Biochemist: The target is a glyoxalase superfamily enzyme from Salipiger marinus, possibly a 3-demethylubiquinone-9 3-methyltransferase, and this may be just one domain: MTQPKAAVFLWFDSDAEEAARFYSATFPDSAITQIIRIPEGHPTAAPGSVQVVEMVLLGLPYVLLNTGRPMPPNDAYSLQVYTEGQAETDQLWDAILSNGGAPIMCGWCKDRWGYRWQITPRILMAALSHPDPAASARAQAAMMQMQKIDIAGIEAALAGAS

The starting design is an 82-residue minibinder: LEEKLKGLTDEMKRVLRAIHEEDPSLAEELAALIRAGFQKGILSESDEEAIEDFLESEDLEDAVMLVGILRTAWYFHTKRNQ

Folding the sequences together gives this model.
């Protein structure tokens, strides 16, 4: 087993474990791998409280660090999740929103902690890169009218509907 | 704050006092993390200049970033002792 060359660090105020449990319950190929607790003698945090949660999230290594200091996420960095159909798209979208998230547009949403997600069916990616530029332009225009991606709407746009 | 500054370099004290005027709890946490880091051997004398250089701006966002960096260093220290 090779050591990974990278991990994504996410900062949290104090609820990294709650976030990790939500992510592991929501996304495929995701699981908590270790919880590291504040040791005796730490200068500012209570011994035994969660310092870090290490996890695999969508097959990628992540470190969720409790800092006690807000540093809000922004739109410049996001995870794009490729879904295989409308059922999976709906499931992930609804899970994020029902846990305190909010929709944005074009398949984008933010979760309870402000981290940005793109819930993106693979057919949308194919539609946006369609070899007929008129078809891809129609797919893009349809996407621009959506929050959650509606695959049927993308397919209608490709076919020249509306 | 002043008790947590004992043993820090004069430059660190100056910057942490300046930060304290804007955000007292941030300055006190940062001072505590730095001081305990030296006491526990997580930080060494070679880290003094780097910390001073990082804090040179007196920018609160840089100070918050340093809290995160130091908490990351404590995390690695904890992990190695498991």
């Amino acid at each position: 087993m090779t050591q990974p060359k990278a991990a994504v660090f996410l900062w949290f105020d104090s609820d990294a474990e709650e976030a990790a449990r939500f992510y592991s319950a929501t996304f495929p190929d995701s699981a908590i791998t270790q919880i590291i607790r504040i040791p005796e003698g730490h200068p500012t945090a209570a011994p035994g409280s969660v310092q870090v949660v290490e996890m695999v999230l969508l097959g990628l290594p992540y470190v969720l660090l409790n800092t006690g200091r807000p540093m809000p996420p922004n739109d410049a960095y996001s995870l794009q999740v490729y879904t295989e159909g409308q059922a999976e798209t709906d499931q992930l979208w609804d899970a994020i929103l029902s846990n305190g998230g909010a929709p944005i547009m074009c398949g984008w949403c933010k979760d309870r902690w402000g981290y940005r997600w793109q819930i993106t069916p693979r057919i949308l990616m194919a539609a946006l890169s369609h070899p007929d530029p008129a078809a891809s332009a129609r797919a893009q225009a349809a996407m621009m009218q959506m929050q959650k991606i509606d695959i049927a709407g993308i397919e209608a746009a490709l076919a020249g509907a509306s | 704050l002043e008790e947590k500054l004992k043993g820090l370099t004069d430059e660190m004290k100056r910057v942490l006092r300046a930060i304290h005027e804007e955000d007292p709890s941030l300055a006190e946490e940062l001072a505590a993390l730095i001081r305990a880091g030296f006491q526990k051997g997580i930080l060494s004398e070679s880290d003094e200049e780097a910390i001073e250089d990082f804090l040179e701006s007196e920018d609160l966002e840089d100070a918050v970033m340093l809290v995160g960096i130091l908490r990351t260093a404590w995390y690695f220290h904890t992990k190695r002792n498991q």

How does it sit?

Structural biologist: Every structure and binding outcome here is computed by a prediction model rather than measured. The binder's helix 4 lies across the target's strands, with Y75 among target I36, Q51, V52 and V63 and hydrogen-bonded to target E54. Helix 2 meets the target's loops at P43, T44 and R69.

Biochemist: What do L33M in helix 2 and G68S and T78V in helix 4 do in the first trial?

Structural biologist: Predicted affinity falls, and no reliable pose emerges. Binder L33 and G68 only graze the target, whereas T78 rests on target I36 and P39 and hydrogen-bonds to Q51. Valine lacks the hydroxyl for that bond, which may contribute.

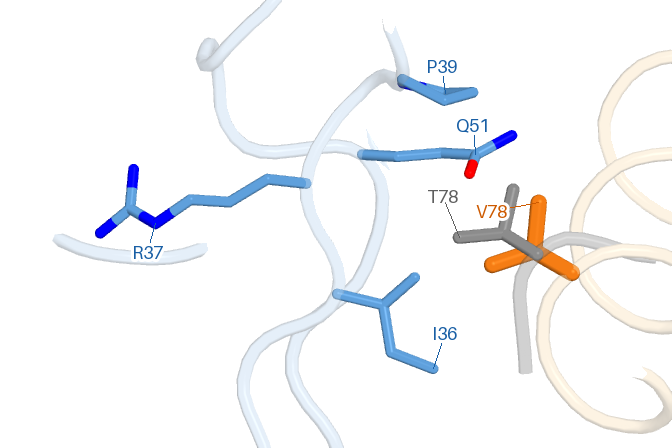
T78V beside target I36, R37, P39 and Q51, with the old side chain gray, the new one orange and target residues blue. Only one of the repeated predictions is pictured each time, with dashes for its possible hydrogen bonds; a bond that most other predictions lack is treated as absent in the text.

Biochemist: Next come A36L, R71M and K79H.

Structural biologist: They score below the starting design, with uncertain placement. Binder R71 hydrogen-bonds to target T44 and the N66 backbone, and binder K79 forms a salt bridge with target E54. Methionine and a mostly neutral histidine are poor substitutes, while leucine adds bulk beside target P43.

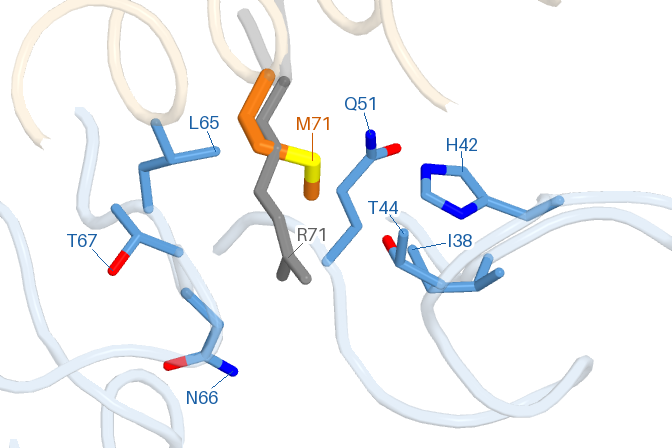
R71M with target H42, T44, N66 and T67.

Biochemist: And R71M with L33F and W74Y?

Structural biologist: This variant is predicted to bind worse and has no dependable pose. Methionine again removes the hydrogen-bond donors, while tyrosine shrinks the ring lying against target H42 and P43. I can't separate those effects from the added phenylalanine's.

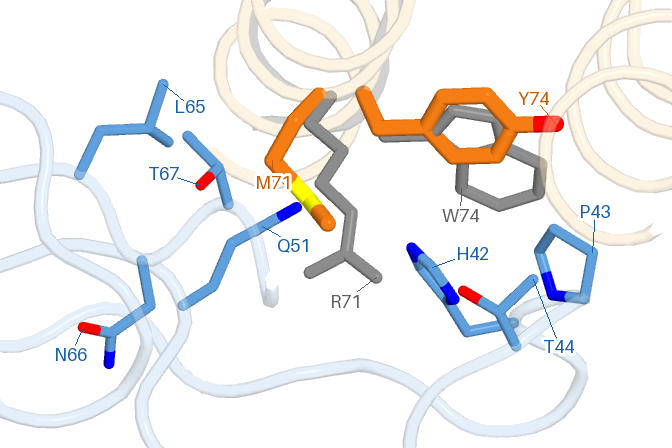
R71M and W74Y near target H42, P43, T44 and T67.

Biochemist: Trial 4 has Q39K, L43I and M65T.

Structural biologist: Predicted affinity is essentially unchanged, so the starting design stays. Binder positions 39 and 43 make no lasting contact before or after. The shorter T65 only brushes target W11, where methionine packs, and binder S25 loses its backbone hydrogen bond to target R69. Neither contact seems essential here.

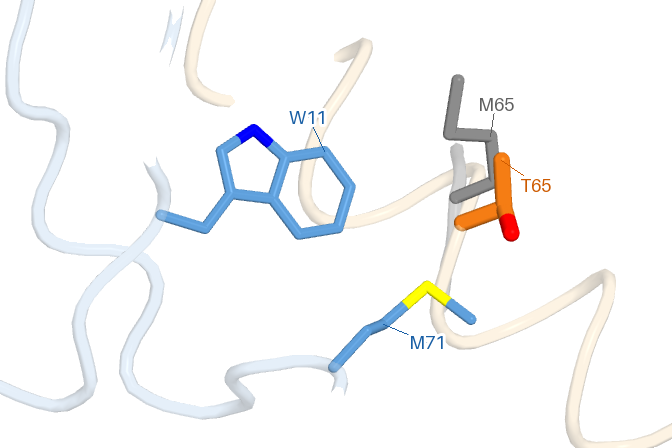
M65T beside target W11 and M71.

Biochemist: What about D23S, L26R, V67I and T72R?

Structural biologist: That scores below the starting design, and the model can't place it confidently. Binder L26 and V67 lie against target R69, with D23 nearby, so removing an acid and adding an arginine could cause repulsion. The other new arginine replaces a compact threonine against target F9.

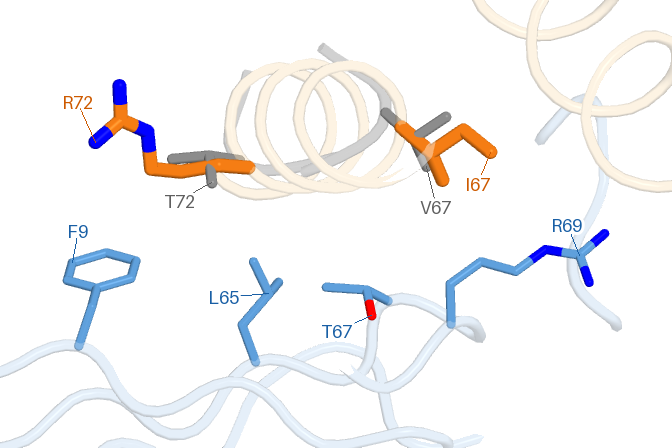
V67I and T72R with target F9, L65, T67 and R69.

Biochemist: Then S25K, V64Y and Y75F?

Structural biologist: Predicted affinity falls, leaving no trustworthy pose. Phenylalanine keeps the ring of binder Y75 but loses the hydroxyl that bonds to target E54. The other mutations put positive charge and bulk near target R69, so the hydroxyl isn't tested alone.

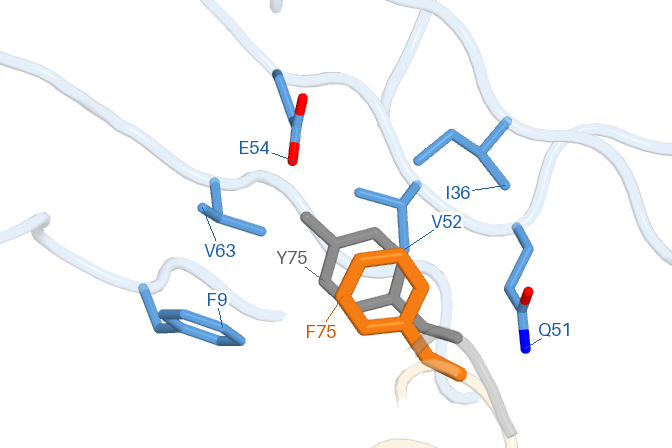
Y75F among target I36, Q51, V52, E54 and V63.

Biochemist: Trial 7 combines R71A, W74T, Y75V and Q82R.

Structural biologist: It is predicted to bind worse, with its position unresolved. Shortening the central side chains of helix 4 probably sacrifices both packing and hydrogen bonds. Binder Q82, which bonds to target Q34, changes too.

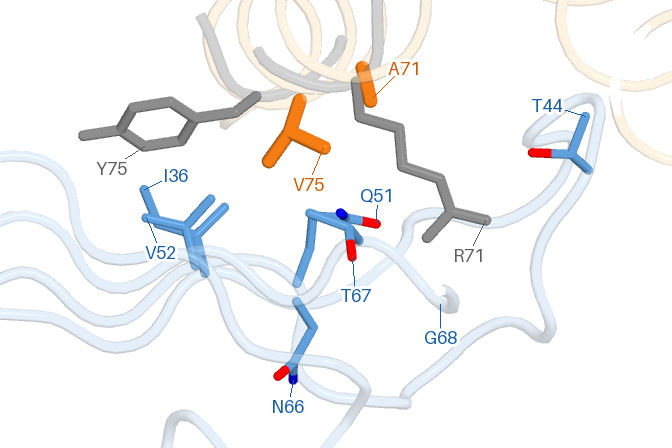
Y75V and R71A near target I36, T44, V52 and N66.

Biochemist: How about E29D and V64N?

Structural biologist: Predicted affinity rises, and this becomes the current lead. Like valine, binder N64 packs against target R69 and M71, but its amide adds hydrogen bonds to R69 and the P70 backbone. Binder D29 still touches target T44 but gives up the salt bridge to R69, and binder S25 loses its backbone bond there. Binder R71 and Y75 now also reach target H42 and F9, respectively. The amide plausibly explains the gain, though it isn't isolated.

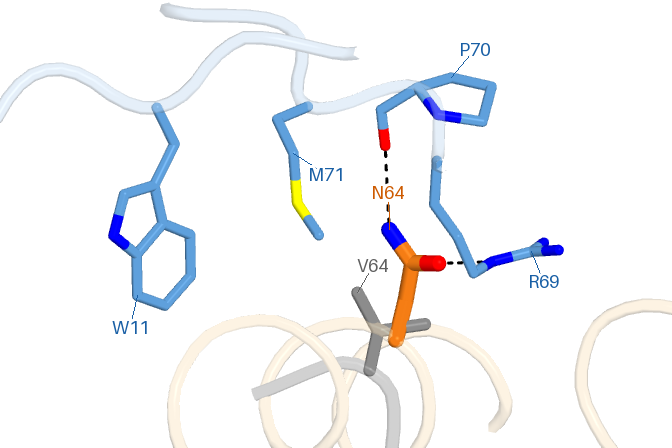
V64N beside target R69, P70 and M71.

Biochemist: What follows from K6E, F38Y and F76R?

Structural biologist: The variant scores far above the current lead and replaces it. The contacts don't explain why. Binder F76 only skims target F9, and none of the new side chains touches the target consistently. More polar residues might suit the binder's own surface, but that is speculation.

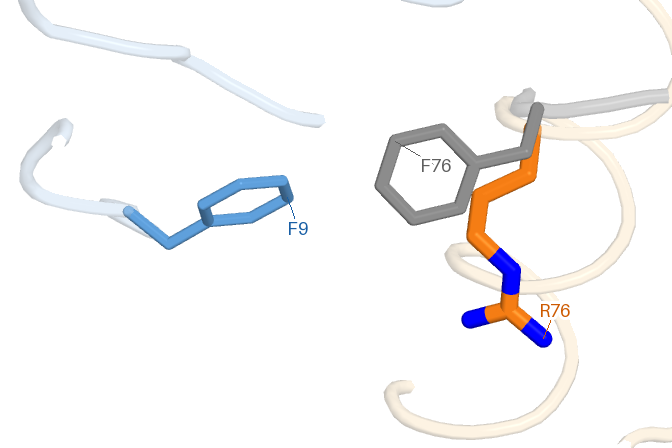
F76R with target F9.

Biochemist: Trial 10 makes R71K, T72Q and Y75T.

Structural biologist: Predicted affinity falls sharply, and the pose becomes unreliable. Lysine keeps the charge but offers fewer donors for target T44 and the neighboring backbone. Threonine probably can't span the strands to target E54 as tyrosine does, and glutamine lengthens the side chain facing target F9.

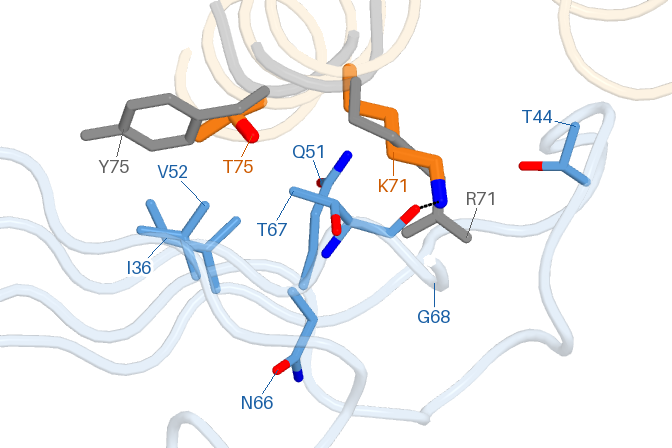
R71K and Y75T near target I36, T44, V52 and T67.

Biochemist: And R35Q, R71Q, W74Y and H77D?

Structural biologist: This one is predicted to bind better, so it becomes the current lead. Binder Q71 keeps hydrogen bonds to target T44 and the T67 backbone, drops the one to N66, adds one to H42 and packs against L65 and T67. An amide both donates and accepts, which may suit this polar spot. Binder Y74 covers target H42 and P43 as tryptophan does, though binder L33 slips off P43. Binder positions 35 and 77 make no persistent contact, but could still share the credit.

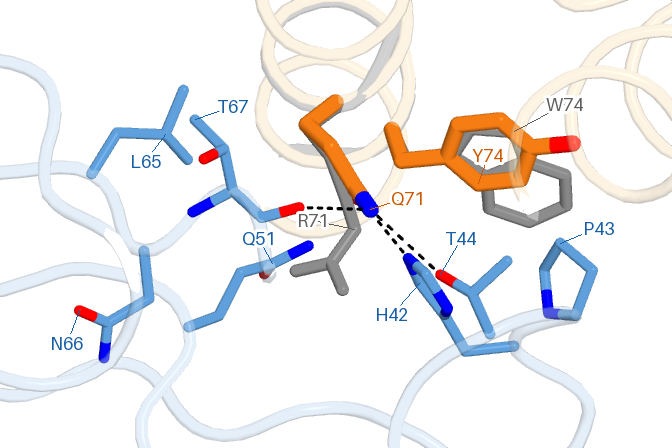
R71Q and W74Y with target H42, P43, T44, L65 and T67.

Biochemist: What happens with G68E and I69Y?

Structural biologist: The pair scores far below the current lead. Replacing glycine, binder E68 packs against target W11, T67 and P70 and bonds to the M71 backbone. However, binder Y69 loses isoleucine's contact with target W11, and binder N64 loses its bond to target P70. The new contacts may come at the expense of better ones.

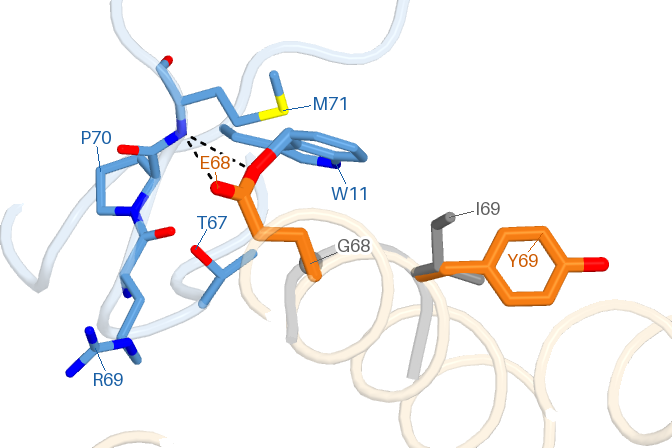
G68E and I69Y beside target W11, T67, P70 and M71.

Biochemist: Trial 13 brings N64M, G68Y, T72V and K79H.

Structural biologist: Predicted affinity falls steeply, with no credible pose. Methionine can't reproduce binder N64's hydrogen bonds, tyrosine may crowd target W11, and valine removes a hydroxyl near target F9. Histidine also replaces the lysine linking target Q34 and E54.

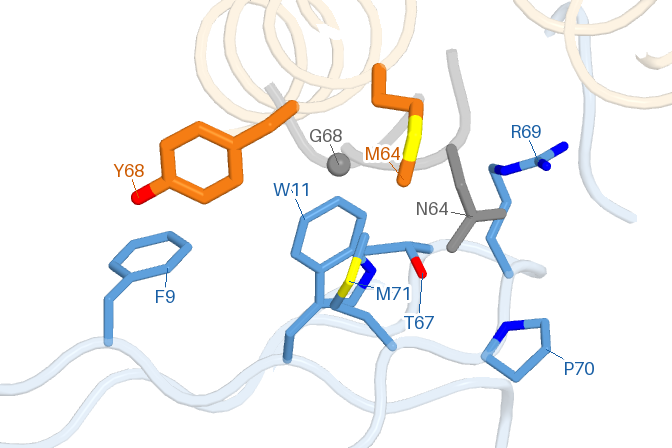
N64M and G68Y near target W11, R69, P70 and M71.

Biochemist: How do S25E, G68V and T78N fare?

Structural biologist: They are predicted to bind worse. Binder E25 loses serine's hydrogen bond to target R69. Binder N78 keeps target P39 and Q51 but trades I36 packing for a bond to the R37 backbone. Binder V68 packs against target W11, T67 and M71, while its neighbors lose contacts: N64 with target P70, I69 with target W11 and Q71 with target L65. Perhaps valine nudges the helix away.

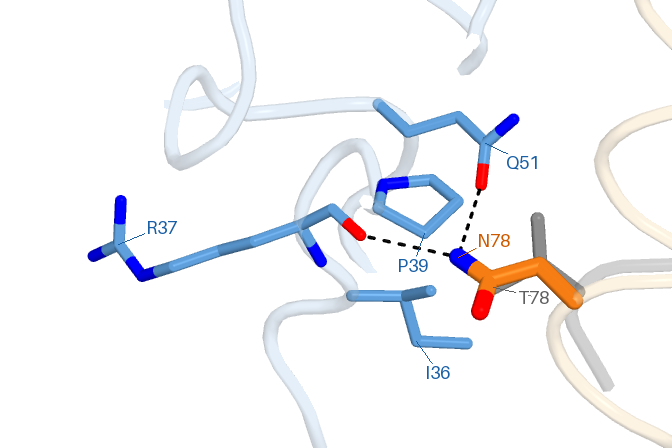
T78N with target I36, R37, P39 and Q51.

Biochemist: And L26Y, Y74T and Y75V?

Structural biologist: The result scores far below the current lead and can't be placed with confidence. Small branched residues replace the rings covering target H42, P43 and the strands, probably leaving gaps, and valine can't bond to target E54. Tyrosine also adds bulk beside target R69.

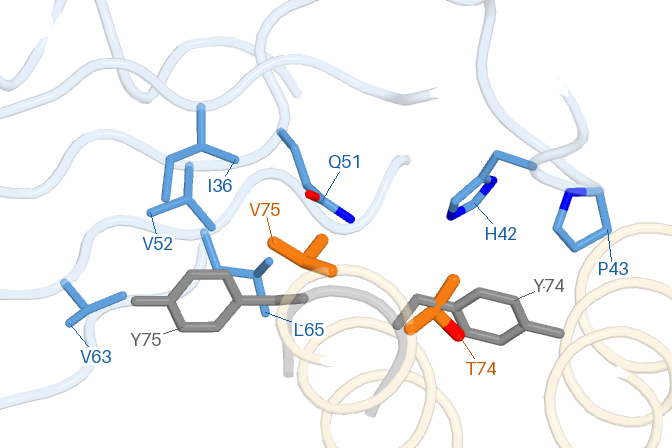
Y75V and Y74T, laid onto the earlier design's pose, near target I36, H42, P43 and V52.

Biochemist: Trial 16 uses D29E, N64V, M65R and Q71A.

Structural biologist: Predicted affinity falls. Binder E29 regains its salt bridge to target R69 as binder D23 loses one. Binder V64 and A71 keep some packing but lose their predecessors' hydrogen bonds, and binder R65 moves from target W11 to M71, with binder I69 also leaving W11. New bonds from binder S25 and K40 apparently don't compensate.

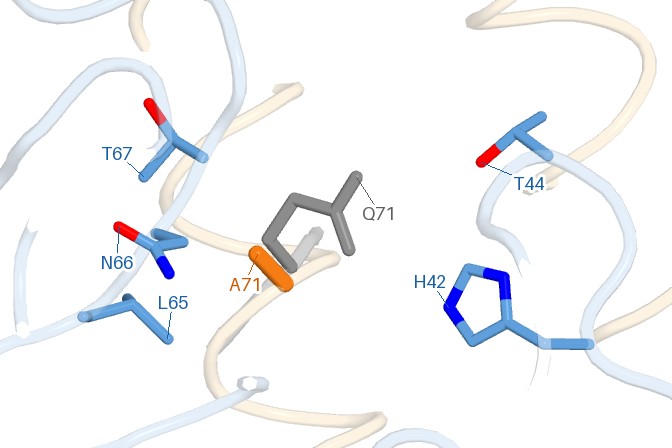
Q71A with target H42, T44, L65 and T67.

Biochemist: What of G68L and Q71I?

Structural biologist: That pair is predicted to bind much worse, and no convincing pose remains. Isoleucine can't make the amide's bonds to target H42 and T44, and leucine may be too bulky beside target W11.

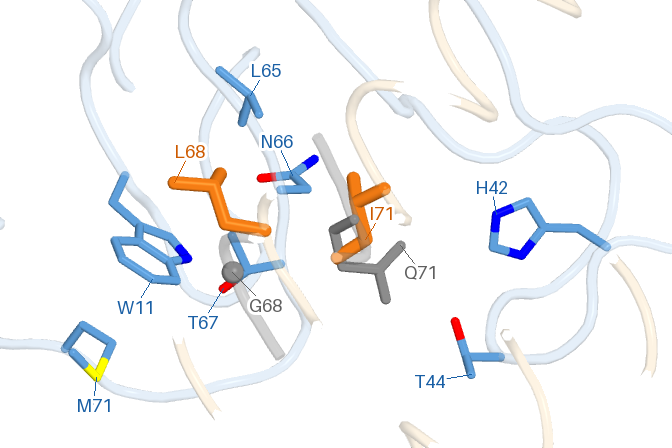
Q71I and G68L near target W11, H42, T44 and T67.

Biochemist: Then L33I, V67E, I69Y and T72I?

Structural biologist: It scores far below the current lead. Binder I33 still touches target T44, and binder I72 adds target L65 to its F9 contact. But binder E67 loses target M71, Y69 only grazes target W11, and Q71 loses its bond to the target's T67 backbone. With binder D29 and M65 gaining contacts, these shifts only partly explain the drop.

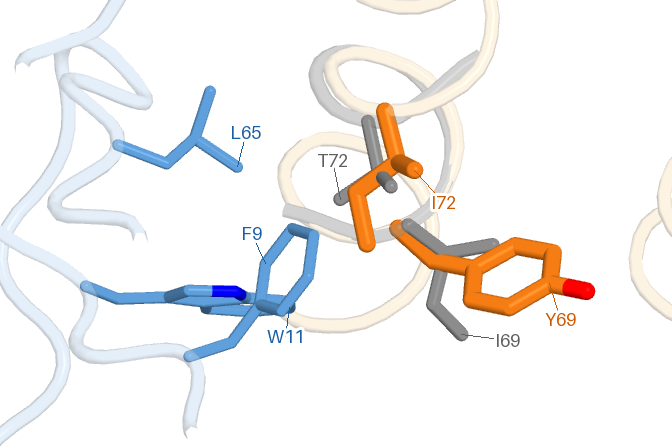
T72I and I69Y with target F9, W11 and L65.

Biochemist: Which design comes out best overall?

Structural biologist: The one from trial 11, which scores far above the start and has a confidently predicted interface. It carries K6E, E29D, R35Q, F38Y, V64N, R71Q, W74Y, F76R and H77D: LEEKLEGLTDEMKRVLRAIHEEDPSLAEDLAALIQAGYQKGILSESDEEAIEDFLESEDLEDANMLVGILQTAYYRDTKRNQ

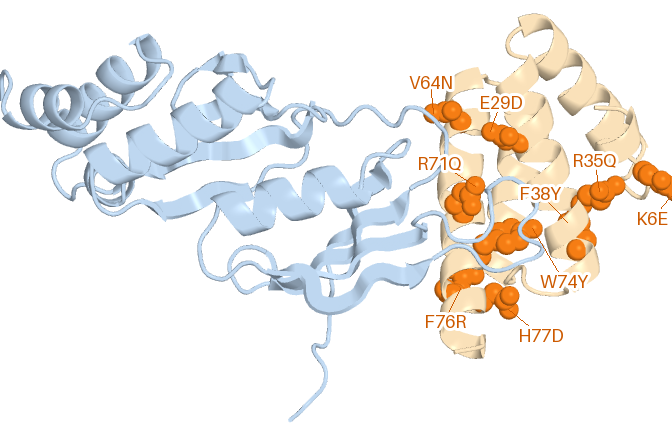
The final complex, with the target pale blue, the binder pale orange and side chains that differ from the start as orange spheres.

Biochemist: So what does this target want from a binder?

Structural biologist: The predictions favor a helix that combines packing with well-placed hydrogen bonds. On the binder, that means tyrosine at 75, covering the strands and reaching target E54, and an aromatic ring at 74 against target H42 and P43. Amides suit position 64, facing target R69 and P70, and position 71, facing target H42, T44 and T67.

Around those, the predictions favor keeping binder T72 against target F9, T78 by target Q51, K79 by target E54, and I69 against target W11. Binder D23, S25, L26 and V67 surround target R69 with a mix of polar and nonpolar contacts.

They disfavor shrinking binder Y75, putting nonpolar residues at 71, replacing G68, or using tyrosine at 69. Every trial changes several residues, so these preferences are inferences, and one large predicted gain comes from positions that hardly touch the target.